Scientist: The target is small ribosomal subunit protein bS20 from Actinomycetes: MANIKSQKKRVLTNEKRRQRNQAIRSAVRTEIRKFREAVASGDKAAAEAQLRVASRAMDKAVTKGVFHRNNGANKKSKMANAFNKMS

The starting antibody Fv, numbered sequentially along each chain, is: VH: QVQLQQSGPRLVRPSQTLSLTCAISGDSVTNEDYGWSWIRQSPSRGLEWLGRTEPDEPPENYYAVSVKSRITVNPDTSRNQFTLQLNSVTPEDTALYYCARSDDSNVFGTKFQYWGQGTLVTVSS VL: QSALTQPASVSGSPGQSITISCTGTSSEVGNMIYVSWYQQHPDKAPKVLLYDVSKRASGVSSRFSGSKSGNTASLTISGLQAEDQADYHCSSLGGGLTVVFGGGTKLTVL

Predicted complex (target, then binder):
């Protein structure tokens, strides 16, 4: 019976990583939602500020390996395009 | 290939709750790239978007103002589906109901590429 | 009543071009930056034609094109064909991250 404590520790470590990654994804999604709401309300100054905040949050999440690099770039491009359409 | 399969009753009495289910194949209800919407269609009002659930913990939901006080859209991750509940229905809720995937290609979930087959729900005593 | 106004009907002859308008008439629809167009044949679910005002969905003929000027988006169908006879719906981003559909336009091919 290979070390039951080692198997239990491995399960707990995997769950901690899953929860950390989910928290990072949720935080990025919160910043993207704030950007989406600023665009929808027509508040260009808020949208511009939030574009920077959401883009930075996505870049950090990509560096941490939570999002694929291409998915991060695609999301940022879509937000920038949405902002540019406001003018 | 993404497919959306609807189920639920076709006749609901006034004041009761309309409940519909949309089963997803070829994708996941938790896919962060998409939202999951309900849209209905009637001769008098045409297409009417009702609401959407977007993945998160907890899910983020958005509802049309006209139904916001009566509607709930819930994901069910264990069955890979999402549901519509519309409370206190009246005959004016009689419509053809669709589920649809809200694509995230424009970050607002306003493109609907995949639709369920539609369920005609009659609200009548 | 829809916050997006479409003509109730339009008609054209085979080979001609027609245009269907979709006009935002309240603050509810914002600045019309995410307009989509759907074709719906009888007894079928809507099929997306265009999104983001002018981008064609996969497999959609180049005879379908979109544009926007101010608060009015337009769907243009060139080289009109009998199978284009259908209902056409526009949609746009609404307030609070909602979606609004227009009232629909019936296209008749004469």
């Amino acid at each position: 019976m290979a070390n039951i404590k080692s198997q239990k520790k491995r399960v707990l470590t995997n769950e901690k990583r899953r929860q950390r990654n989910q928290a990072i994804r949720s935080a990025v999604r919160t910043e993207i939602r704030k950007f989406r709401e600023a665009v929808a309300s027509g508040d260009k100054a808020a949208a511009e500020a939030q574009l920077r905040v959401a883009s930075r949050a996505m870049d950090k999440a990509v560096t941490k390996g939570v999002f694929h690099r291409n998915n991060g770039a695609n999301k940022k491009s879509k937000m920038a395009n949405a902002f540019n359409k406001m003018s | 290939q993404v497919q959306l399969q609807q189920s639920g009753p076709r006749l609901v009495r006034p004041s009761q709750t309309l409940s519909l289910t949309c089963a997803i194949s070829g994708d996941s209800v938790t896919n962060e790239d998409y939202g999951w919407s309900w849209i209905r269609q009637s001769p008098s009002r045409g297409l009417e978007w009702l609401g959407r659930t977007e993945p998160d913990e907890p899910p983020e939901n958005y509802y049309a103002v006209s139904v916001k006080s009566r509607i709930t859209v819930n994901p069910d991750t264990s069955r890979n589906q999402f549901t519509l509940q519309l409370n206190s229905v009246t005959p004016e809720d009689t419509a053809l109901y669709y589920c649809a995937r809200s694509d995230d290609s424009n970050v607002f979930g306003t493109k609907f590429q995949y639709w369920g087959q539609g369920t005609l729900v009659t609200v009548s005593s | 009543q829809s916050a997006l106004t479409q003509p109730a009907s339009v008609s054209g002859s085979p080979g001609q071009s027609i245009t269907i308008s979709c006009t935002g008439t309240s603050s509810e629809v914002g600045n019309m930056i995410y307009v989509s167009w759907y074709q719906q044949h009888p007894d079928k679910a809507p099929k997306v034609l265009l999104y983001d005002v002018s981008k064609r969905a996969s497999g959609v003929s180049s005879r379908f094109s979109g544009s926007k000027s101010g608060n009015t988006a337009s769907l243009t169908i060139s080289g009109l064909q009998a199978e284009d006879q259908a209902d056409y719906h526009c949609s746009s981003l609404g307030g609070g991250l909602t979606v609004v559909f227009g009232g629909g336009t019936k296209l008749t091919v004469l």

What does the site look like?

Colleague: It is mostly helical and rich in arginine and lysine, with a nonpolar patch around target V39, A40 and A82. Acidic side chains in CDR-H2 face the arginines, while VH F108 lies against target R36, V39 and A82. Every structure here, like every gain, loss or tie, is a computational estimate rather than a measurement.

Scientist: VH D56 rests against target R29, and VH D104 grazes K78. Are VH D56->T and VH D104->G together tolerated without loss of affinity?

Colleague: Yes, predicted affinity is about unchanged, so the start remains our baseline. Threonine still meets target R29, while glycine makes no lasting contact. Neither aspartate seems essential.

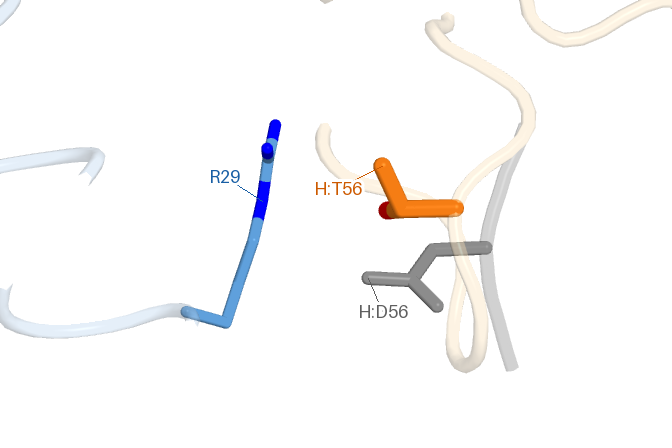
VH D56->T by target R29, with the old side chain overlaid in gray, the new in orange and the target in blue. Here and below, any dashes link polar atoms that lie close in one sampled model; the description keeps to bonds found in a majority of the models.

Scientist: VH E54 in CDR-H2 forms a salt bridge with target R36. Would VH E54->W hurt the binder's grip?

Colleague: Yes, it is predicted to weaken binding. Tryptophan lies against target R36 but cannot pair with its charge, and the bridge from VH E60 to target R33 also disappears. Bulk is probably a poor replacement for charge here.

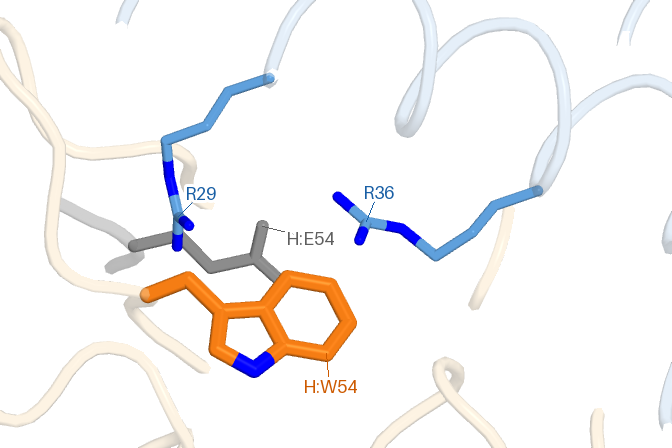
VH E54->W with target R29 and R36.

Scientist: VH E60 bridges to target R33, and VL G94 brushes target A40. Does VH E60->M with VL G94->W give the target a stronger partner?

Colleague: No, a weaker one in the prediction. Neither new residue holds a contact, and VL Y34 leaves target A82, although VH D104 gains a bridge to target K78. Lost charge pairing or added bulk could be responsible.

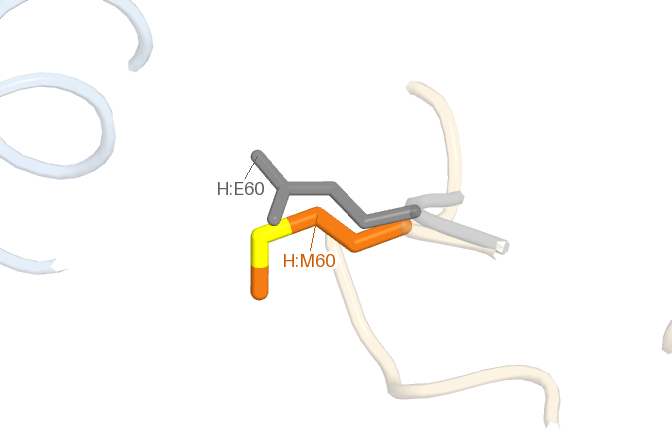
VH E60->M, with the old binder overlaid on the new pose.

Scientist: VL G95 in CDR-L3 has no stable contact. Does VL G95->T enhance binding?

Colleague: Yes, modelled binding improves, and this becomes the baseline. Threonine only skims target A40, which hardly explains the gain. It may steady the loop, being less flexible than glycine.

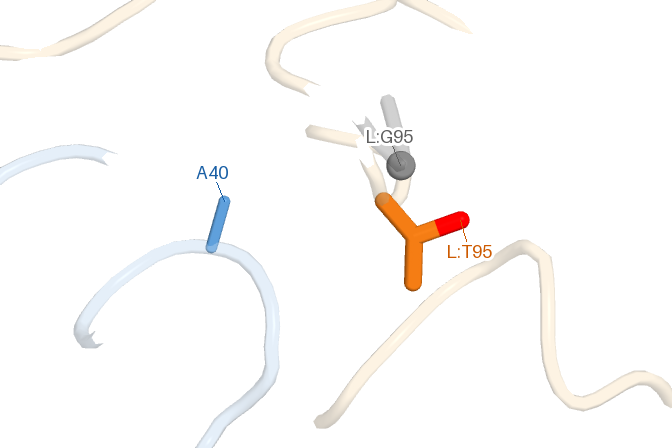
VL G95->T with target A40.

Scientist: VH E32 lightly touches target N71 and K75, and VH D104 now leans on target K78. Does VH E32->D with VH D104->W strengthen, weaken or preserve binding?

Colleague: Preserves it, by this estimate, so neither is kept. The pose shifts: aspartate makes a salt bridge and a backbone hydrogen bond with target K78, and tryptophan meets target R36. The rearrangement brings no evident advantage.

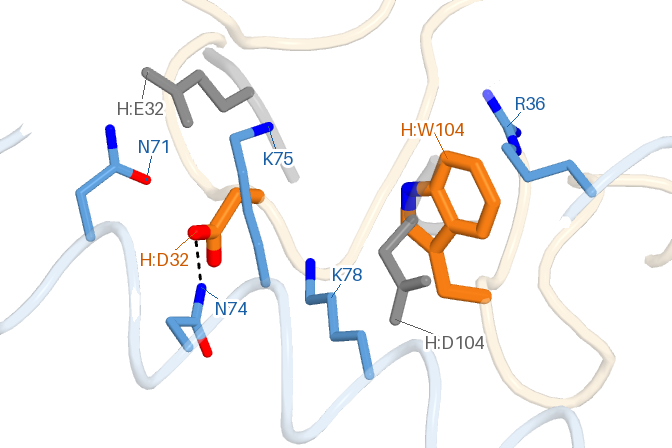
VH E32->D and VH D104->W with target R36, N71, N74, K75 and K78.

Scientist: VL K55 in CDR-L2 sits near another positive charge, target K85. Is VL K55->A tolerated?

Colleague: Yes, with computed affinity much the same, and the baseline stays. Alanine removes the like-charge encounter and adds no contact, so any repulsion is probably mild.

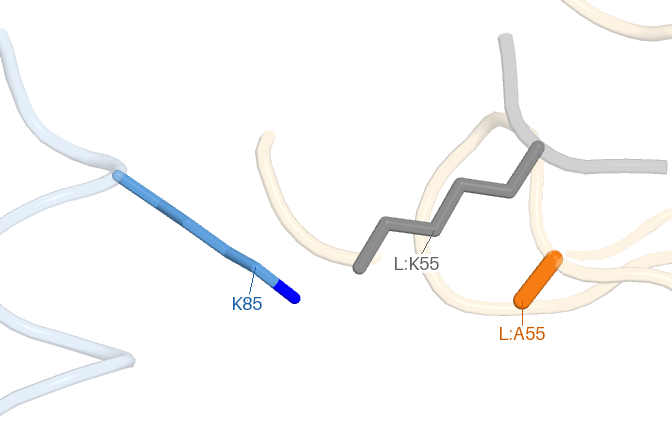
VL K55->A with target K85.

Scientist: In the baseline, VH D56 bridges to target R29, and VL G94 still brushes target A40. Would VH D56->G with VL G94->A hurt the grip?

Colleague: No, it is expected to improve it, and both carry forward. Glycine only grazes target R29, and alanine keeps the faint touch on A40. Meanwhile, VH E57 gains salt bridges to target R25 and R29. A more flexible CDR-H2 may allow that, but neither substitution can take sole credit.

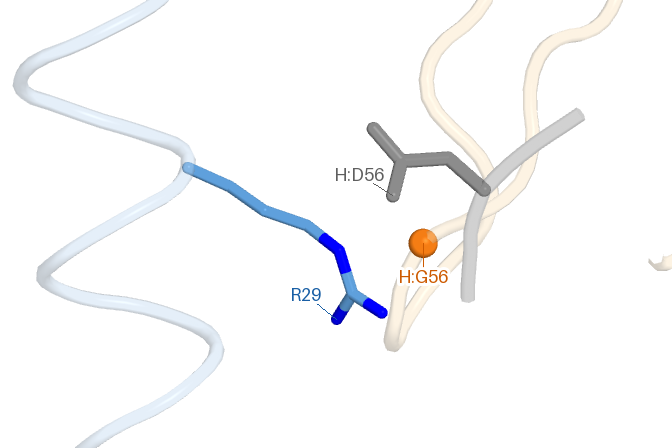
VH D56->G with target R29.

Scientist: Besides those bridges, VH E57 rests against target Q22. Does VH E57->D make a stronger partner than the baseline?

Colleague: No, an equivalent one by prediction, so glutamate stays. The shorter aspartate trades both bridges for a backbone hydrogen bond with target Q22. New CDR-L1 contacts with target K85 and M86 may compensate.

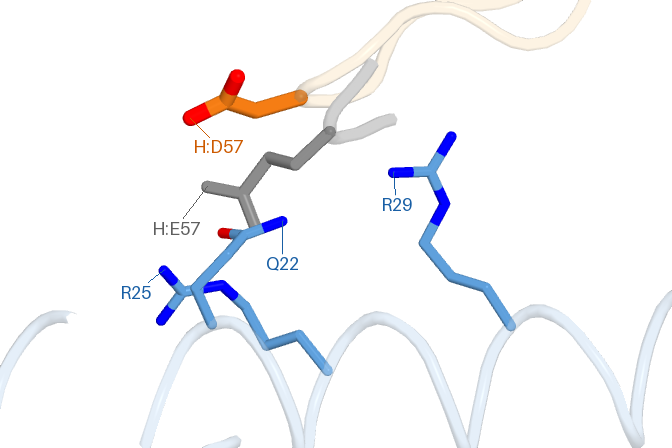
VH E57->D with target Q22, R25 and R29.

Scientist: VL D52 pairs with target K85, and VL A94 just reaches target A40. Does VL D52->E with VL A94->V enhance binding?

Colleague: No, modelled binding is unaltered, and neither is adopted. Glutamate retains the salt bridge and valine the light contact, so both positions appear to accept slightly larger side chains.

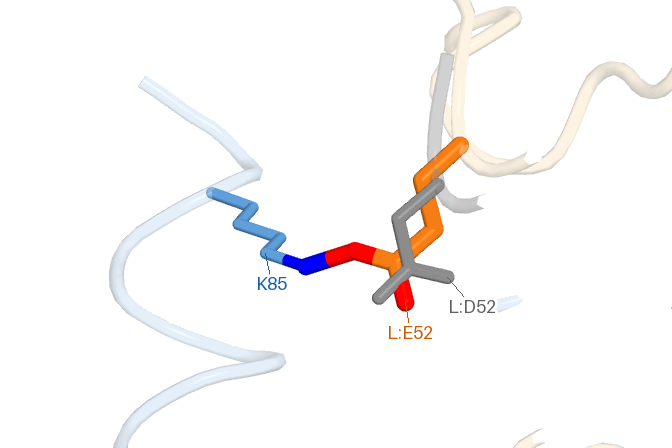
VL D52->E with target K85.

Scientist: VL G30 in CDR-L1 skims target A40. What is your best estimate for VL G30->F?

Colleague: Binding is preserved, by this estimate, and the baseline stands. The ring reaches target S41 and G42, where helix gives way to loop. That edge may be too exposed to reward extra packing.

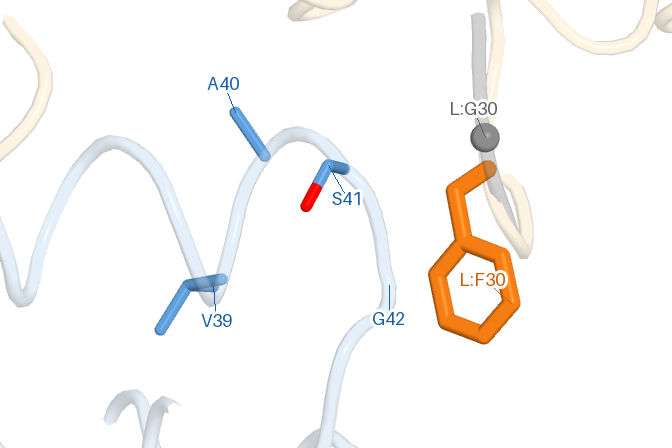
VL G30->F with target V39, A40, S41 and G42.

Scientist: VL Y34 lies against target A82. Is VL Y34->D tolerated without loss of affinity?

Colleague: Yes, predicted affinity holds, with no gain to carry forward. Aspartate loses the contact, but VL I33 settles against target V39 and VL D52 against target K85, perhaps making up for it.

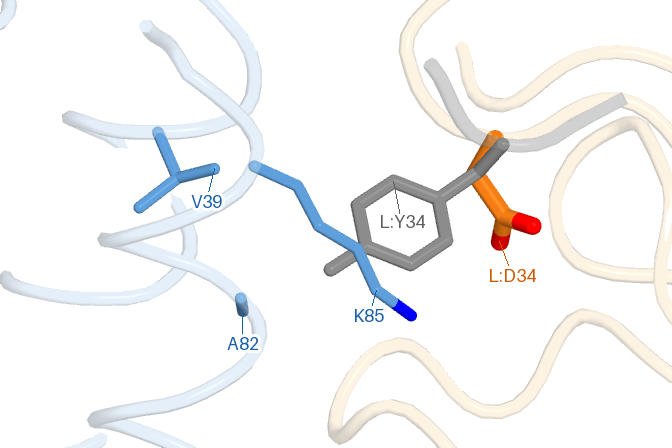
VL Y34->D with target V39, A82 and K85.

Scientist: Back to VH E57, which contacts target Q22, R25 and R29. Would VH E57->P loosen the grip?

Colleague: No, binding is expected to hold steady, leaving the baseline as it is. Proline merely brushes target R29, but VH P58 makes a backbone hydrogen bond with that arginine and VH E60 bridges to it. The neighbors seem able to cover for one another.

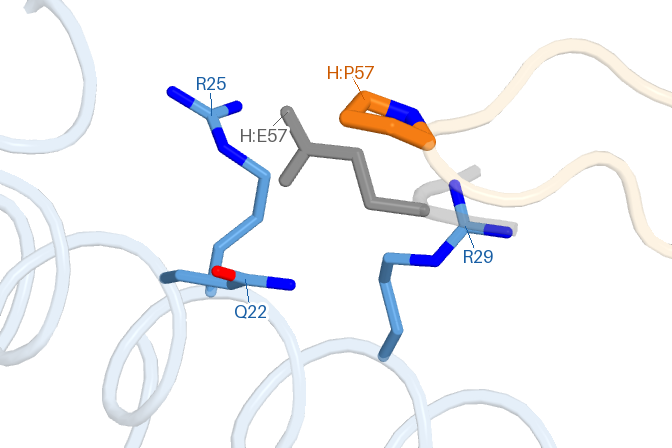
VH E57->P with target Q22, R25 and R29.

Scientist: VH R52 puts a positive charge close to target R36. Could you check whether VH R52->T makes a stronger partner?

Colleague: The prediction is an equivalent one, so arginine stays. Threonine has no lasting contact, and the salt bridges around target R25 and R29 reshuffle. Any relief from repulsion is apparently small or offset.

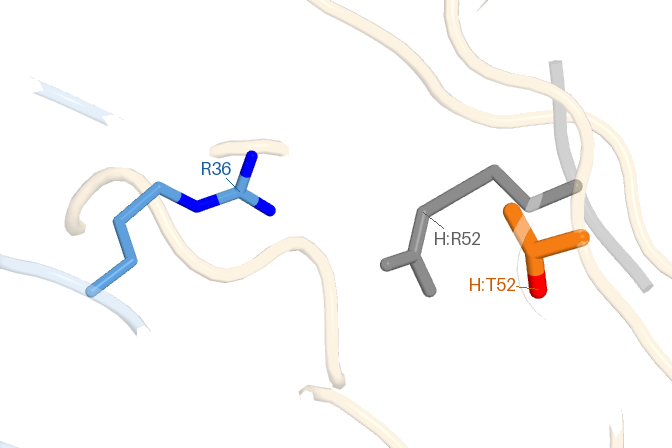
VH R52->T with target R36.

Scientist: VH V107 in CDR-H3 has a backbone hydrogen bond with target R36 and leans on K78. Does VH V107->L enhance binding?

Colleague: Yes, computed binding is enhanced, giving a new baseline. Leucine keeps the hydrogen bond and nestles against target K75, K78 and M79. Its extra reach probably suits the methionine and the nonpolar stems of the lysines. CDR-L1 also gains packing against target K85 and M86, while VL D52 loses its bridge.

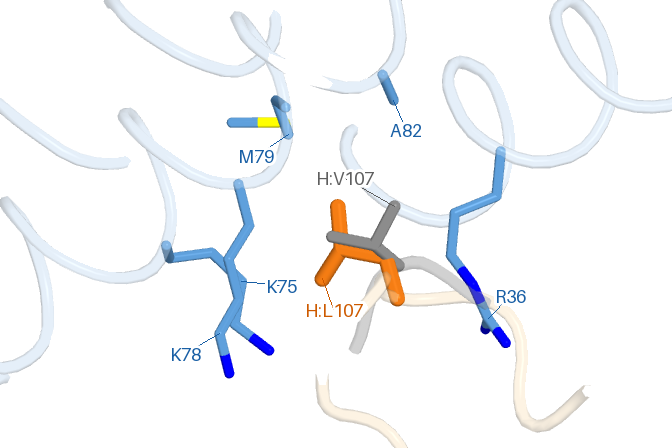
VH V107->L with target R36, K75, K78, M79 and A82.

Scientist: VH G56 hardly reaches target R29. Does the reversal, VH G56->D, strengthen, weaken or preserve binding?

Colleague: Preserves it, by this estimate, and glycine stays. Aspartate regains its bridge to target R29 while VH E57 loses both of its own, suggesting the acids are alternatives. Glycine therefore seems unnecessary in this background, and its earlier companion, VL G94->A, may contribute more than its contacts imply.

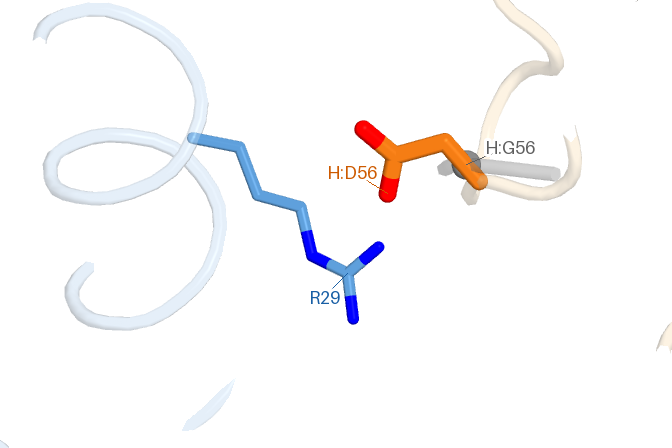
VH G56->D with target R29.

Scientist: VH E32 now bridges to target R29, and VL I33 rests on target K85 and M86. Is VH E32->Q with VL I33->V tolerated?

Colleague: Yes, predicted affinity is level, so the baseline remains. Glutamine holds no contact, and valine keeps only target K85. VH E57 loses its bridges too, but VH E60 pairs with target R29, possibly cushioning the losses.

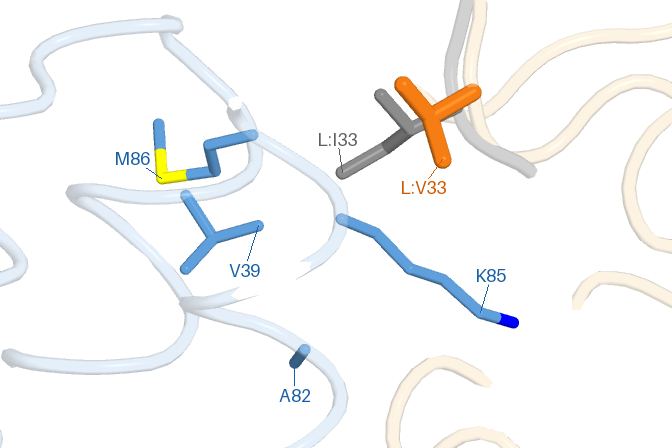
VL I33->V with target V39, A82, K85 and M86.

Scientist: Take VH G56 again, with its faint touch on target R29. Would the VH G56->Y variant hurt the grip?

Colleague: No, modelled binding stays about even, and glycine is retained. Tyrosine lies along target R29, while salt bridges are lost and gained elsewhere. This position seems indifferent to size.

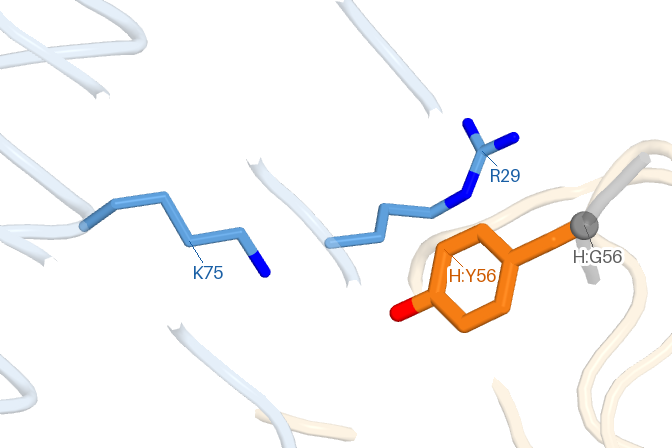
VH G56->Y with target R29 and K75.

Scientist: VL L97 in CDR-L3 presses against target R36 and E37. Does VL L97->G give the target a stronger partner?

Colleague: No, a weaker one is predicted. Glycine gives up both contacts and only grazes target A40. The missing packing, or a looser loop, probably outweighs a new bridge from VH D104 to target K75.

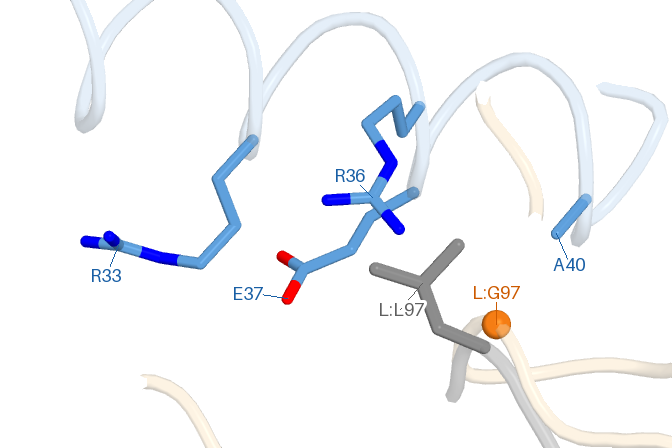
VL L97->G with target R33, R36, E37 and A40.

Scientist: Which variant ranks highest overall?

Colleague: The one carrying VH D56->G, VH V107->L, VL G94->A and VL G95->T. It ranks far above the start in the predictions, with a confidently modelled interface: VH: QVQLQQSGPRLVRPSQTLSLTCAISGDSVTNEDYGWSWIRQSPSRGLEWLGRTEPGEPPENYYAVSVKSRITVNPDTSRNQFTLQLNSVTPEDTALYYCARSDDSNLFGTKFQYWGQGTLVTVSS VL: QSALTQPASVSGSPGQSITISCTGTSSEVGNMIYVSWYQQHPDKAPKVLLYDVSKRASGVSSRFSGSKSGNTASLTISGLQAEDQADYHCSSLATGLTVVFGGGTKLTVL

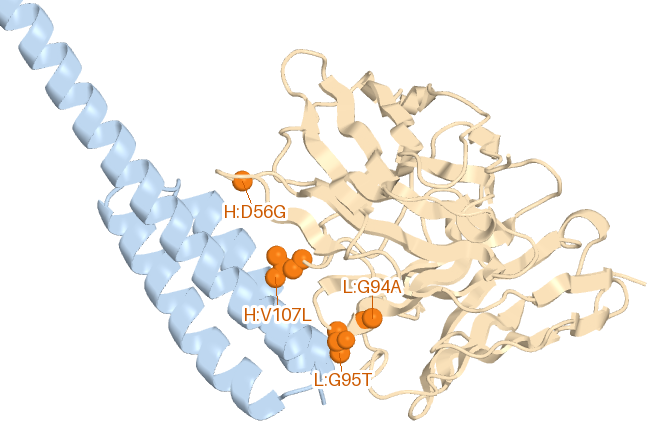
The final complex, with the target pale blue, the binder pale orange and side chains that differ from the start as orange spheres.

Scientist: So what does this target want from a binder?

Colleague: The predictions favor surrounding target R36 with an acid at VH 54, a nonpolar side chain at VL 97 and a backbone hydrogen bond from VH 107. At VH 107 they prefer leucine to valine, apparently for its reach to target K75 and M79. VH F108 and VL L93 cover the nonpolar patch, though no variant tests them. In CDR-L3, threonine is favored over glycine at VL 95, and alanine or valine fits VL 94.

Near target R25 and R29, several binder acids seem to share the work, so individual bridges can be traded. Added bulk at the edge and removal of nearby positive charges bring no predicted gain. The predictions argue against replacing VH E54 with tryptophan, stripping the side chain from VL L97, or combining methionine at VH 60 with tryptophan at VL 94.